# Reading a nanobody interface, swap by swap

The target was a phosphopantetheine-binding protein from Actinomycetes, possibly a single domain of it, and the binder was a nanobody of 112 residues.

Target sequence: MLKITEVRAAVVAEIEALLLEEDEDTAQVRGTARLHDIGLNSLMLARLIVQLEGVVGGDPFVAGLAEIADVRTVDDLVAAYERVAGALGVPVGSPS

Starting design: EVQLVESGGGLVQAGGSLRLSCVASGITSFKKPLAWYRQPPGNERDWVATITRSGTFYADSVKGRFTVSRDNAKNTLYLQMNSLEPEDTATYYCWDFRRRIWGQGTLVTVSS

A model of the two together, with the target as the first chain:
């Protein structure tokens, strides 16, 4: 299970690992980067979602915490998985 | 066949420093992204730090005390650990995101 502070690192690293599998020369994975622009096609995105579910312990799209259609950038993906990580590891006294 | 081998662990007094290394054998590029994890005795494996082409990331508990780095010429991942505390006692593992493999671990014991 990932802690919330680990989610961004996991998303960036898993994207970079996928891009290296397809191409040795990869773009910088900045938070504002559009997933399409850094080279993630729909197959790679599907693989990424499976890998992140395994790392984070949940799928925000199945859980209804995010909509896949609203995910356009790296930051959007991070935010979706941060919601899952927060839900799984809710601290004592959390307002939600 | 690629294997990751950690080294540099040992017994150190609280406040001390250690530098861990992780090397890849099997003659392939040892490229970012890479990470360090640790497993305290009797506990689950915890994330420590990740180095990517896009930046470095640290767990809150080690931020400012630990530095992850990589030496391209030596094909080696490092973890510089400063201001060590007894709660840093753990077996430390490196992780290769591309190959999805763990190293065998190196034990760090921090005595008070």

Residues are numbered sequentially along each chain, without an antibody numbering scheme. Every structure and binding outcome here was computed rather than measured.

The starting design lay along a target helix and reached into the loop beyond it. The binder's W47, F57, T52 and P33 covered the helix from T5 to A17. In CDR2, R53 and S54 hydrogen-bonded to the target's E16 and to loop residues Q28 and V29. In CDR3, F97 rested against the target's A13 and E14, R98 met A17 and L20, and R100 formed a salt bridge with E14.

Each round was compared with the reference, the best design up to that point.

## 1. Position 54

Next to the reference, the variant with S to F at position 54 was predicted to bind far worse. This CDR2 serine had hydrogen-bonded to the target's E16 and to the backbone of V29. With phenylalanine, no reliable binding pose emerged. A bulky ring without a hydroxyl probably suited this small polar site poorly.

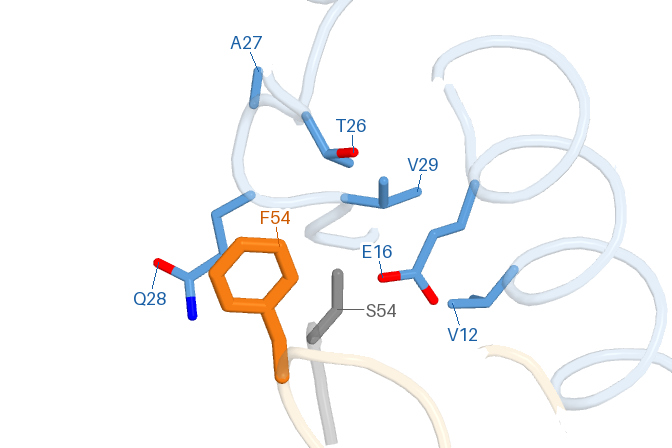
S to F at binder position 54 near target E16, Q28 and V29, with the old side chain gray, the new one orange and target residues blue. In every panel, a dashed line is a polar contact in that particular model; the text follows the consensus of the predictions, so the two can differ.

## 2. Position 33

Swapping P to Y at position 33 likely disfavored complex formation, and heavily. The CDR1 proline had nestled against the target's A13, E16 and A17, whereas the variant could not be placed with confidence. Alanines let a partner come very close to a helix, which may have left no room for tyrosine.

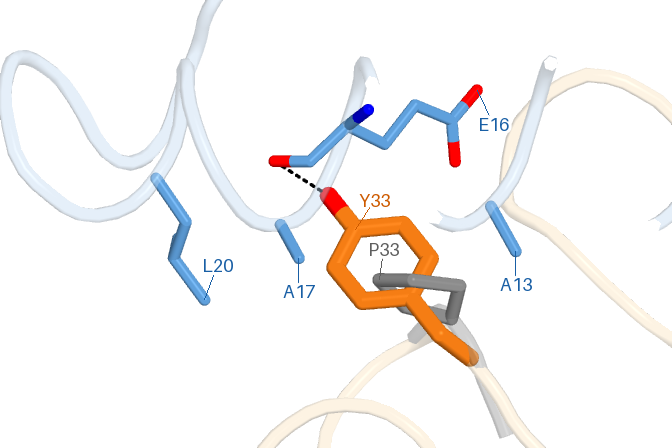
P to Y at binder position 33, with target A13, E16, A17 and L20.

## 3. Positions 53 and 97

All told, the variant with R to N at position 53 and F to V at position 97 was predicted to bind about as before. The binder's N53 kept the backbone hydrogen bonds to the target's E16 and Q28, which need no particular side chain. In CDR3, V97 still touched the target's A13 but no longer reached E14. The pair seemed tolerated, though opposing effects could have cancelled, and it was not kept.

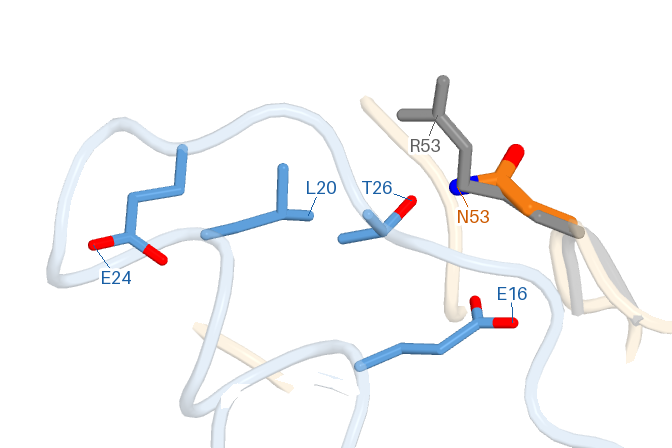
R to N at binder position 53, with target E16, L20, E24 and T26.

## 4. Positions 32 and 97

Applied to the reference, K to L at position 32 and F to Y at position 97 favored binding in the prediction. Residue 32 only grazed the target's L20 in either form, and tyrosine met A13 and E14 as phenylalanine had. Nearby, the binder's K31 gained contact with L20, while R98 lost A17. CDR1 may have settled differently, but neither swap could be credited alone. Both entered the new reference.

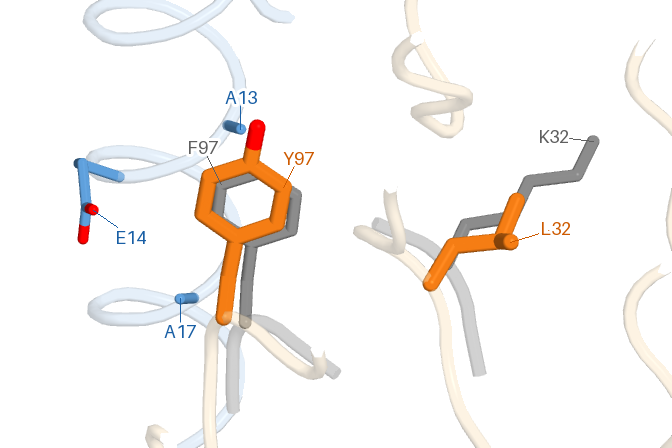
K to L at binder position 32 and F to Y at position 97, with target A13, E14 and A17.

## 5. Position 28

With T to S at position 28, binding probably persisted about unchanged. Neither residue made lasting contact with the target, so removing a methyl group from this part of CDR1 presumably mattered little. The reference kept threonine.

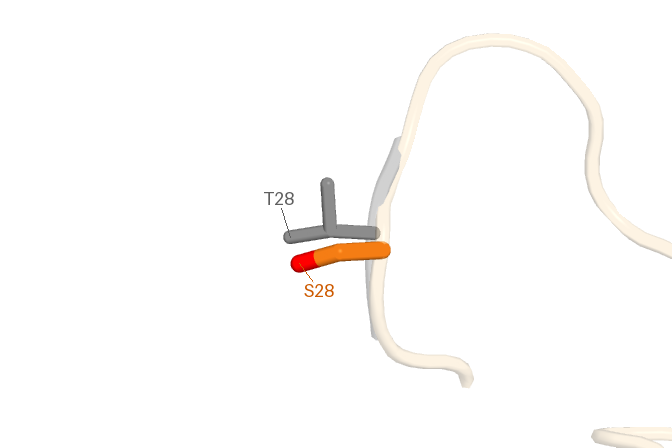
T to S at binder position 28, with no target residue close enough to be drawn.

## 6. Position 50

The swap was T to W at position 50, and predicted affinity worsened sharply. In the reference, this CDR2 threonine sat against the target's A9. The tryptophan variant yielded no dependable pose, suggesting that so large a side chain could not fit between the nanobody and the helix.

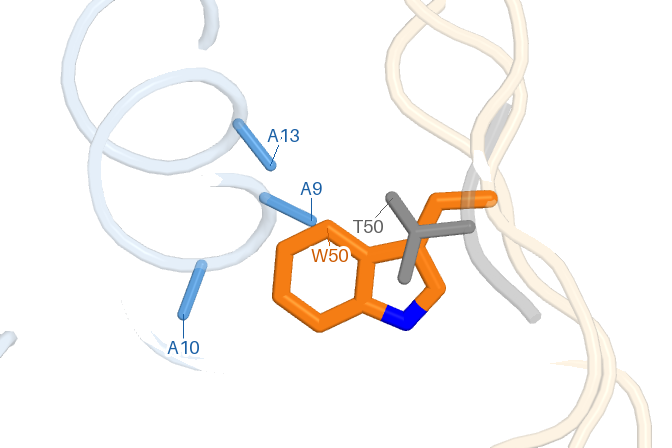
T to W at binder position 50, with target A9, A10 and A13.

## 7. Positions 52 and 53

Compared with the reference, the variant with T to V at position 52 and R to A at position 53 was predicted to bind worse. Valine kept the target's V12 and A13 and added E16. Alanine retained a backbone hydrogen bond to E16 but lost arginine's packing and salt bridge there. The binder's K31 also lost L20, and S54 its packing against V29. Poorer polar company for the acidic E16 was a plausible cause, though the two swaps could not be separated.

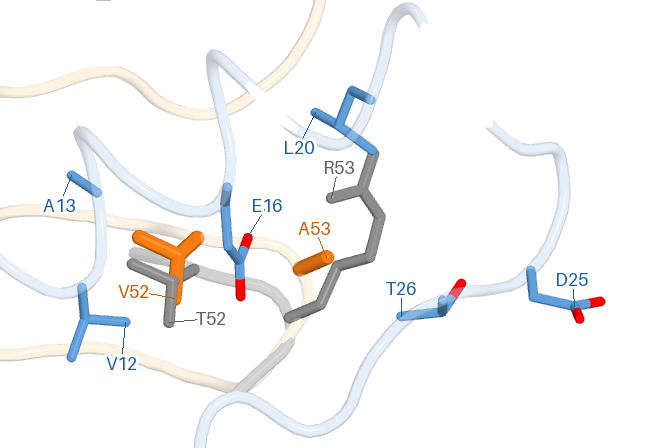
T to V at binder position 52 and R to A at position 53, with target V12, A13, E16, L20 and D25.

## 8. Position 58

Changing Y to H at position 58 likely left complex formation unaffected. Both rings merely brushed the target's T5, so this CDR2 position probably lay too far out for the difference to register. Tyrosine stayed.

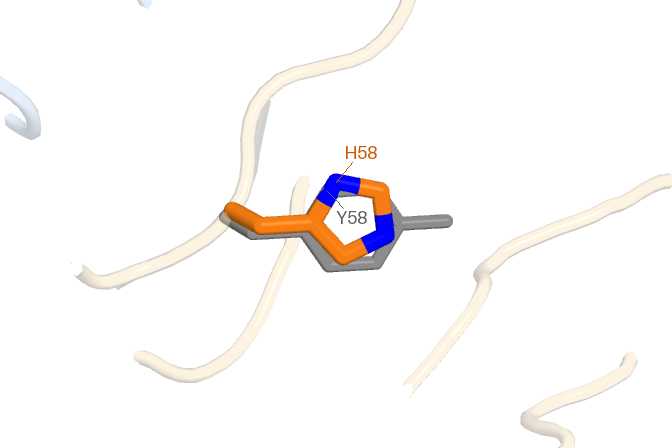
Y to H at binder position 58, with no target residue near enough to be shown.

## 9. Position 57

Overall, the variant with F to L at position 57 was expected to bind more weakly. The CDR2 phenylalanine had spanned the target's R8, A9 and V12, while leucine reached only R8 and A9. The binder's S54 also lost its packing against V29, and Y97 lost E14. A broad ring apparently covered this stretch of helix better than a smaller, branched side chain.

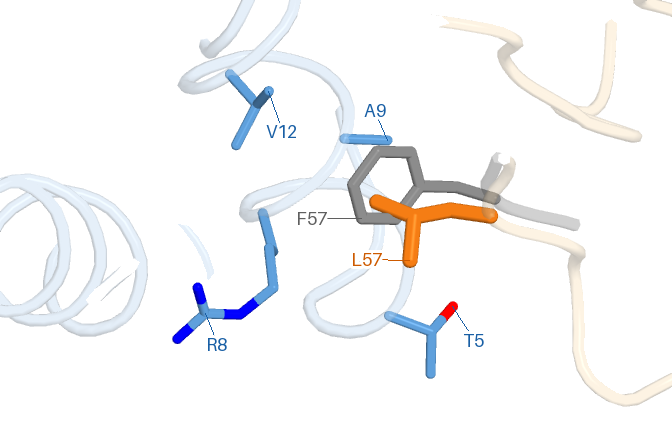
F to L at binder position 57, with target T5, R8, A9 and V12.

## 10. Position 33

Introduced into the reference, P to N at position 33 disfavored predicted binding. Asparagine traded proline's packing against the target's A13, E16 and A17 for hydrogen bonds to E16 and the A13 backbone. The binder's K31 gained a salt bridge with D25 and R98 regained A17, but R53 lost packing against E16 and Y97 against E14. New polar bonds must repay the cost of shedding water, and these apparently did not make up for proline's snug, rigid fit.

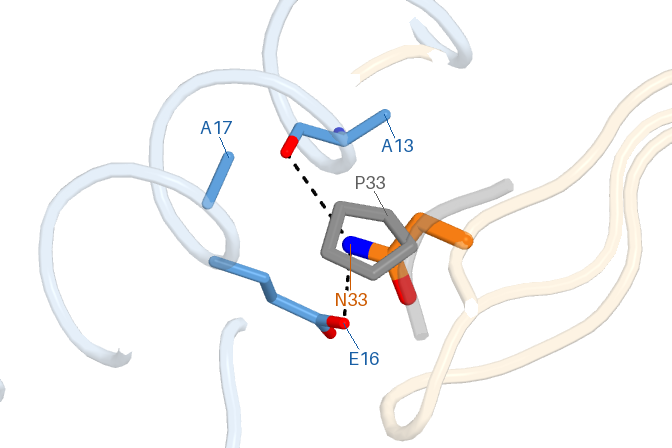
P to N at binder position 33, with target A13, E16 and A17.

## 11. Position 31

For the variant with K to R at position 31, binding probably improved. Both CDR1 side chains lay against the target's L20, so the contacts did not explain the gain. Arginine keeps the positive charge and has a broader, flatter tip, which might suit a leucine bordered by acidic residues. This variant became the reference.

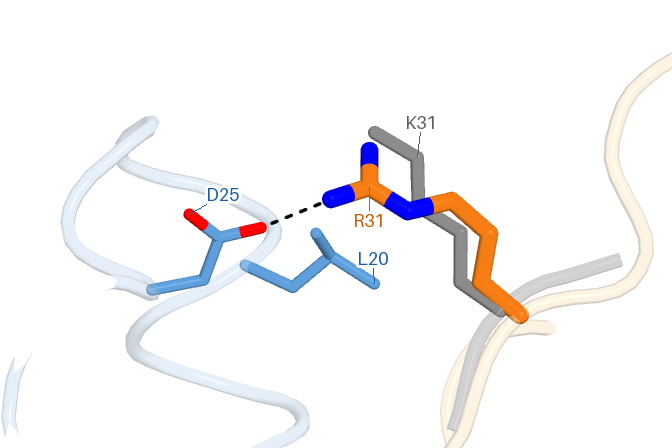
K to R at binder position 31, with target L20 and D25.

## 12. Position 54

This round swapped S to M at position 54, and computed affinity fell steeply. Methionine touched the target's V12, Q28, V29 and R30, but the hydrogen bonds to E16 and the V29 backbone disappeared. As in round 1, a larger nonpolar group seemed a poor substitute for serine, even though this one reached more of the target.

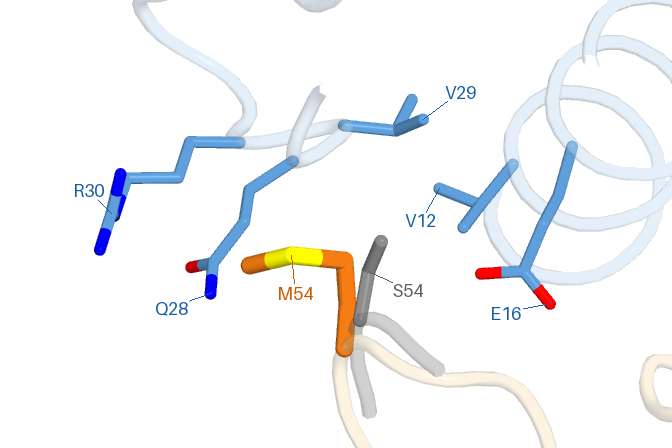
S to M at binder position 54, with target V12, E16, Q28, V29 and R30.

## 13. Position 57

Beside the reference, which now carried R31, the variant with F to L at position 57 was predicted to bind far worse. Leucine again kept the target's R8 and A9 and lost V12. The direction matched round 9, strengthening the case for a ring, although the contacts did not show why the penalty was larger.

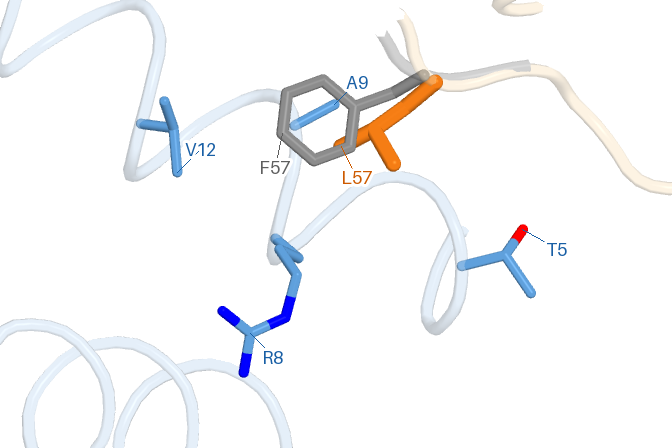
F to L at binder position 57, beside target T5, R8, A9 and V12.

## 14. Position 50

Swapping T to R at position 50 likely worked strongly against complex formation. Threonine had touched the target's A9, and with arginine no trustworthy pose was found. Tryptophan and arginine differ greatly in chemistry but are both large, so lack of space was the simplest reading.

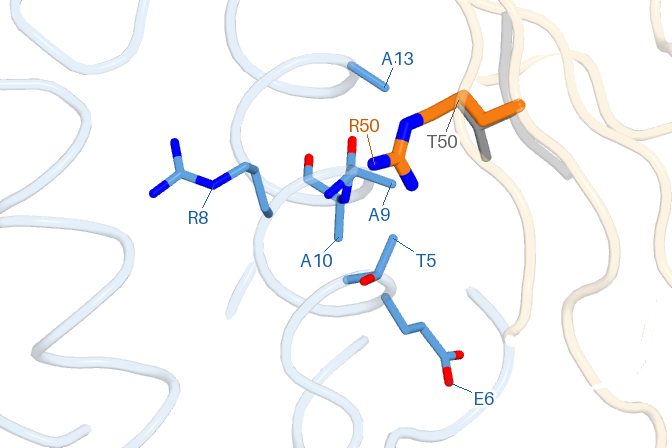
T to R at binder position 50, laid onto the earlier design's pose, with target T5, E6, R8, A9 and A13.

## 15. Positions 57 and 97

On balance, the variant with F to Y at position 57 and Y to F at position 97 was predicted to bind no differently. The binder's Y57 kept the target's R8 and A9 but lost V12, while F97 touched E14 as well as A13. Either moving the hydroxyl mattered little or the effects offset each other. Losing V12 brought no net penalty here, so that loss alone might not explain the leucine results. The reference stood.

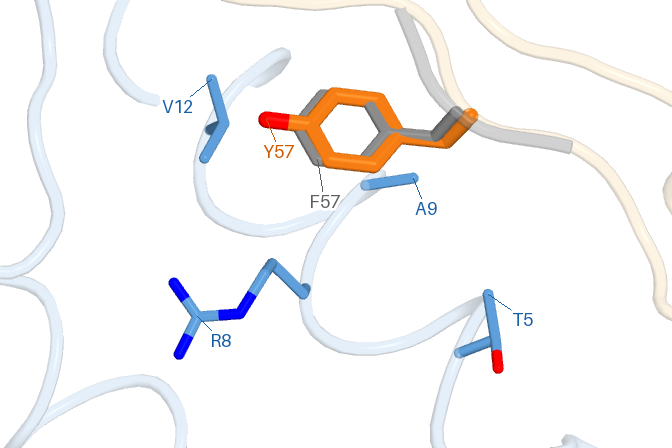
F to Y at binder position 57, with target T5, R8, A9 and V12.

## 16. Position 97

Made in the reference, Y to I at position 97 favored binding in the model. Both residues contacted the target's A13, and the binder's W47 lost its contact with T5, so the contacts offered no clear explanation. Isoleucine may simply have fitted the small, nonpolar A13 surface more neatly than a ring. It was carried into the new reference.

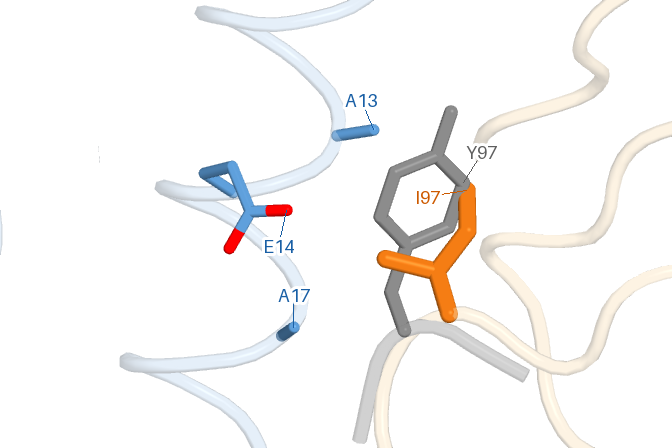
Y to I at binder position 97, with target A13, E14 and A17.

## 17. Position 54

With S to R at position 54, binding probably deteriorated severely. Serine's hydrogen bonds to the target's E16 and V29 gave way to a complex that could not be modelled with confidence. Arginine can donate hydrogen bonds and pair with glutamate, yet it fared badly, like phenylalanine and methionine. Small size therefore seemed important here.

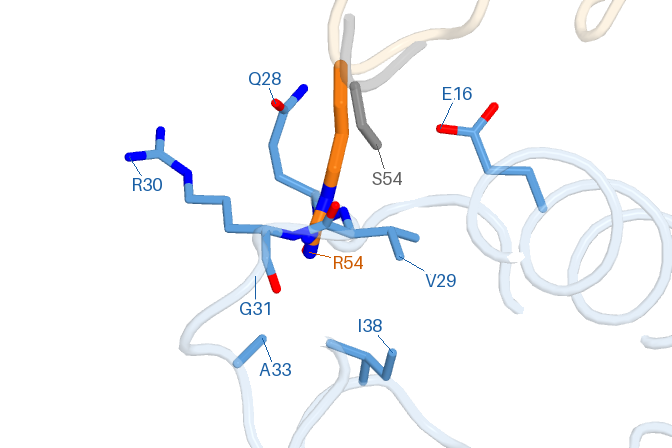
S to R at binder position 54, laid onto the earlier design's pose, with target E16, Q28, V29 and R30.

## 18. Positions 32 and 57

The swaps were L to A at position 32 and F to L at position 57, and expected affinity dropped greatly. Residue 32 remained on the fringe of the target's L20, while L57 again missed V12. The binder's T52 gained contact with E16, and R53 lost its backbone hydrogen bond to Q28. Leucine at 57 had been unfavorable alone and could account for the result, leaving alanine's effect unknown.

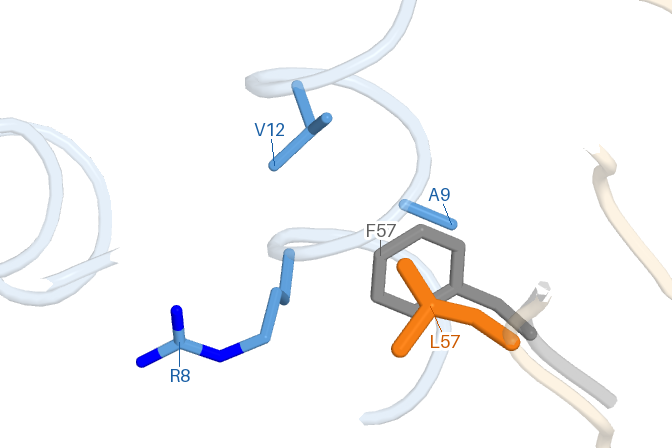
F to L at binder position 57, with target R8, A9 and V12.

## 19. Positions 53 and 57

Set against the reference, the variant with R to L at position 53 and F to Y at position 57 was predicted to bind far worse. The binder's L53 still held the target's E16 and now touched T26, but it lost arginine's contact with D25 and the hydrogen bonds to A27 and Q28. Y57 covered R8, A9 and V12 as phenylalanine had, and the binder's R31 lost L20. Suspicion fell mainly on placing leucine beside an acidic loop, though that swap was never tested alone.

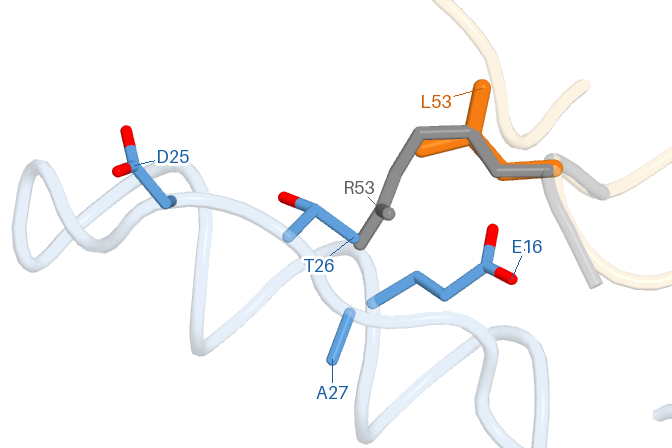
R to L at binder position 53, with target E16, D25, T26 and A27.

## The final design

The best design overall came from round 16. It differed from the start by K to R at position 31, K to L at position 32 and F to I at position 97, the last by way of tyrosine. Its interface was modelled confidently, and it was predicted to bind far better than the starting design.

Final design: EVQLVESGGGLVQAGGSLRLSCVASGITSFRLPLAWYRQPPGNERDWVATITRSGTFYADSVKGRFTVSRDNAKNTLYLQMNSLEPEDTATYYCWDIRRRIWGQGTLVTVSS

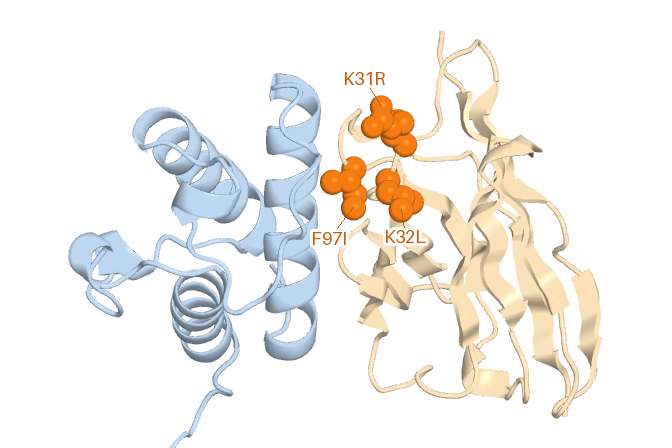
The whole final complex, with the target pale blue, the binder pale orange and the side chains that differ from the start as orange spheres.

## What this target wants from a binder

Along the target helix, the predictions favored a close fit: the binder's compact T50 against A9, P33 against A13, E16 and A17, and an aromatic ring at position 57 over R8, A9 and V12. Isoleucine was preferred to tyrosine at position 97, facing A13. The binder's W47, T52, R98 and R100 also carried the interface, the last pairing with the target's E14, but none was varied alone.

Toward the target's loop, the predictions favored polar partners. Binder position 54 called for a small hydrogen-bonding side chain, serine, linking E16 to the V29 backbone. Position 53 appeared to suit arginine or possibly asparagine, on evidence from paired swaps only. At position 31, beside the target's L20, arginine was preferred to lysine. Leucine at 32 arrived in a favorable pair, and conservative swaps at 28 and 58 made little difference.

The predictions argued against large side chains at binder positions 50 and 54, tyrosine or asparagine in place of P33, leucine at 57 and, less certainly, nonpolar residues at 53.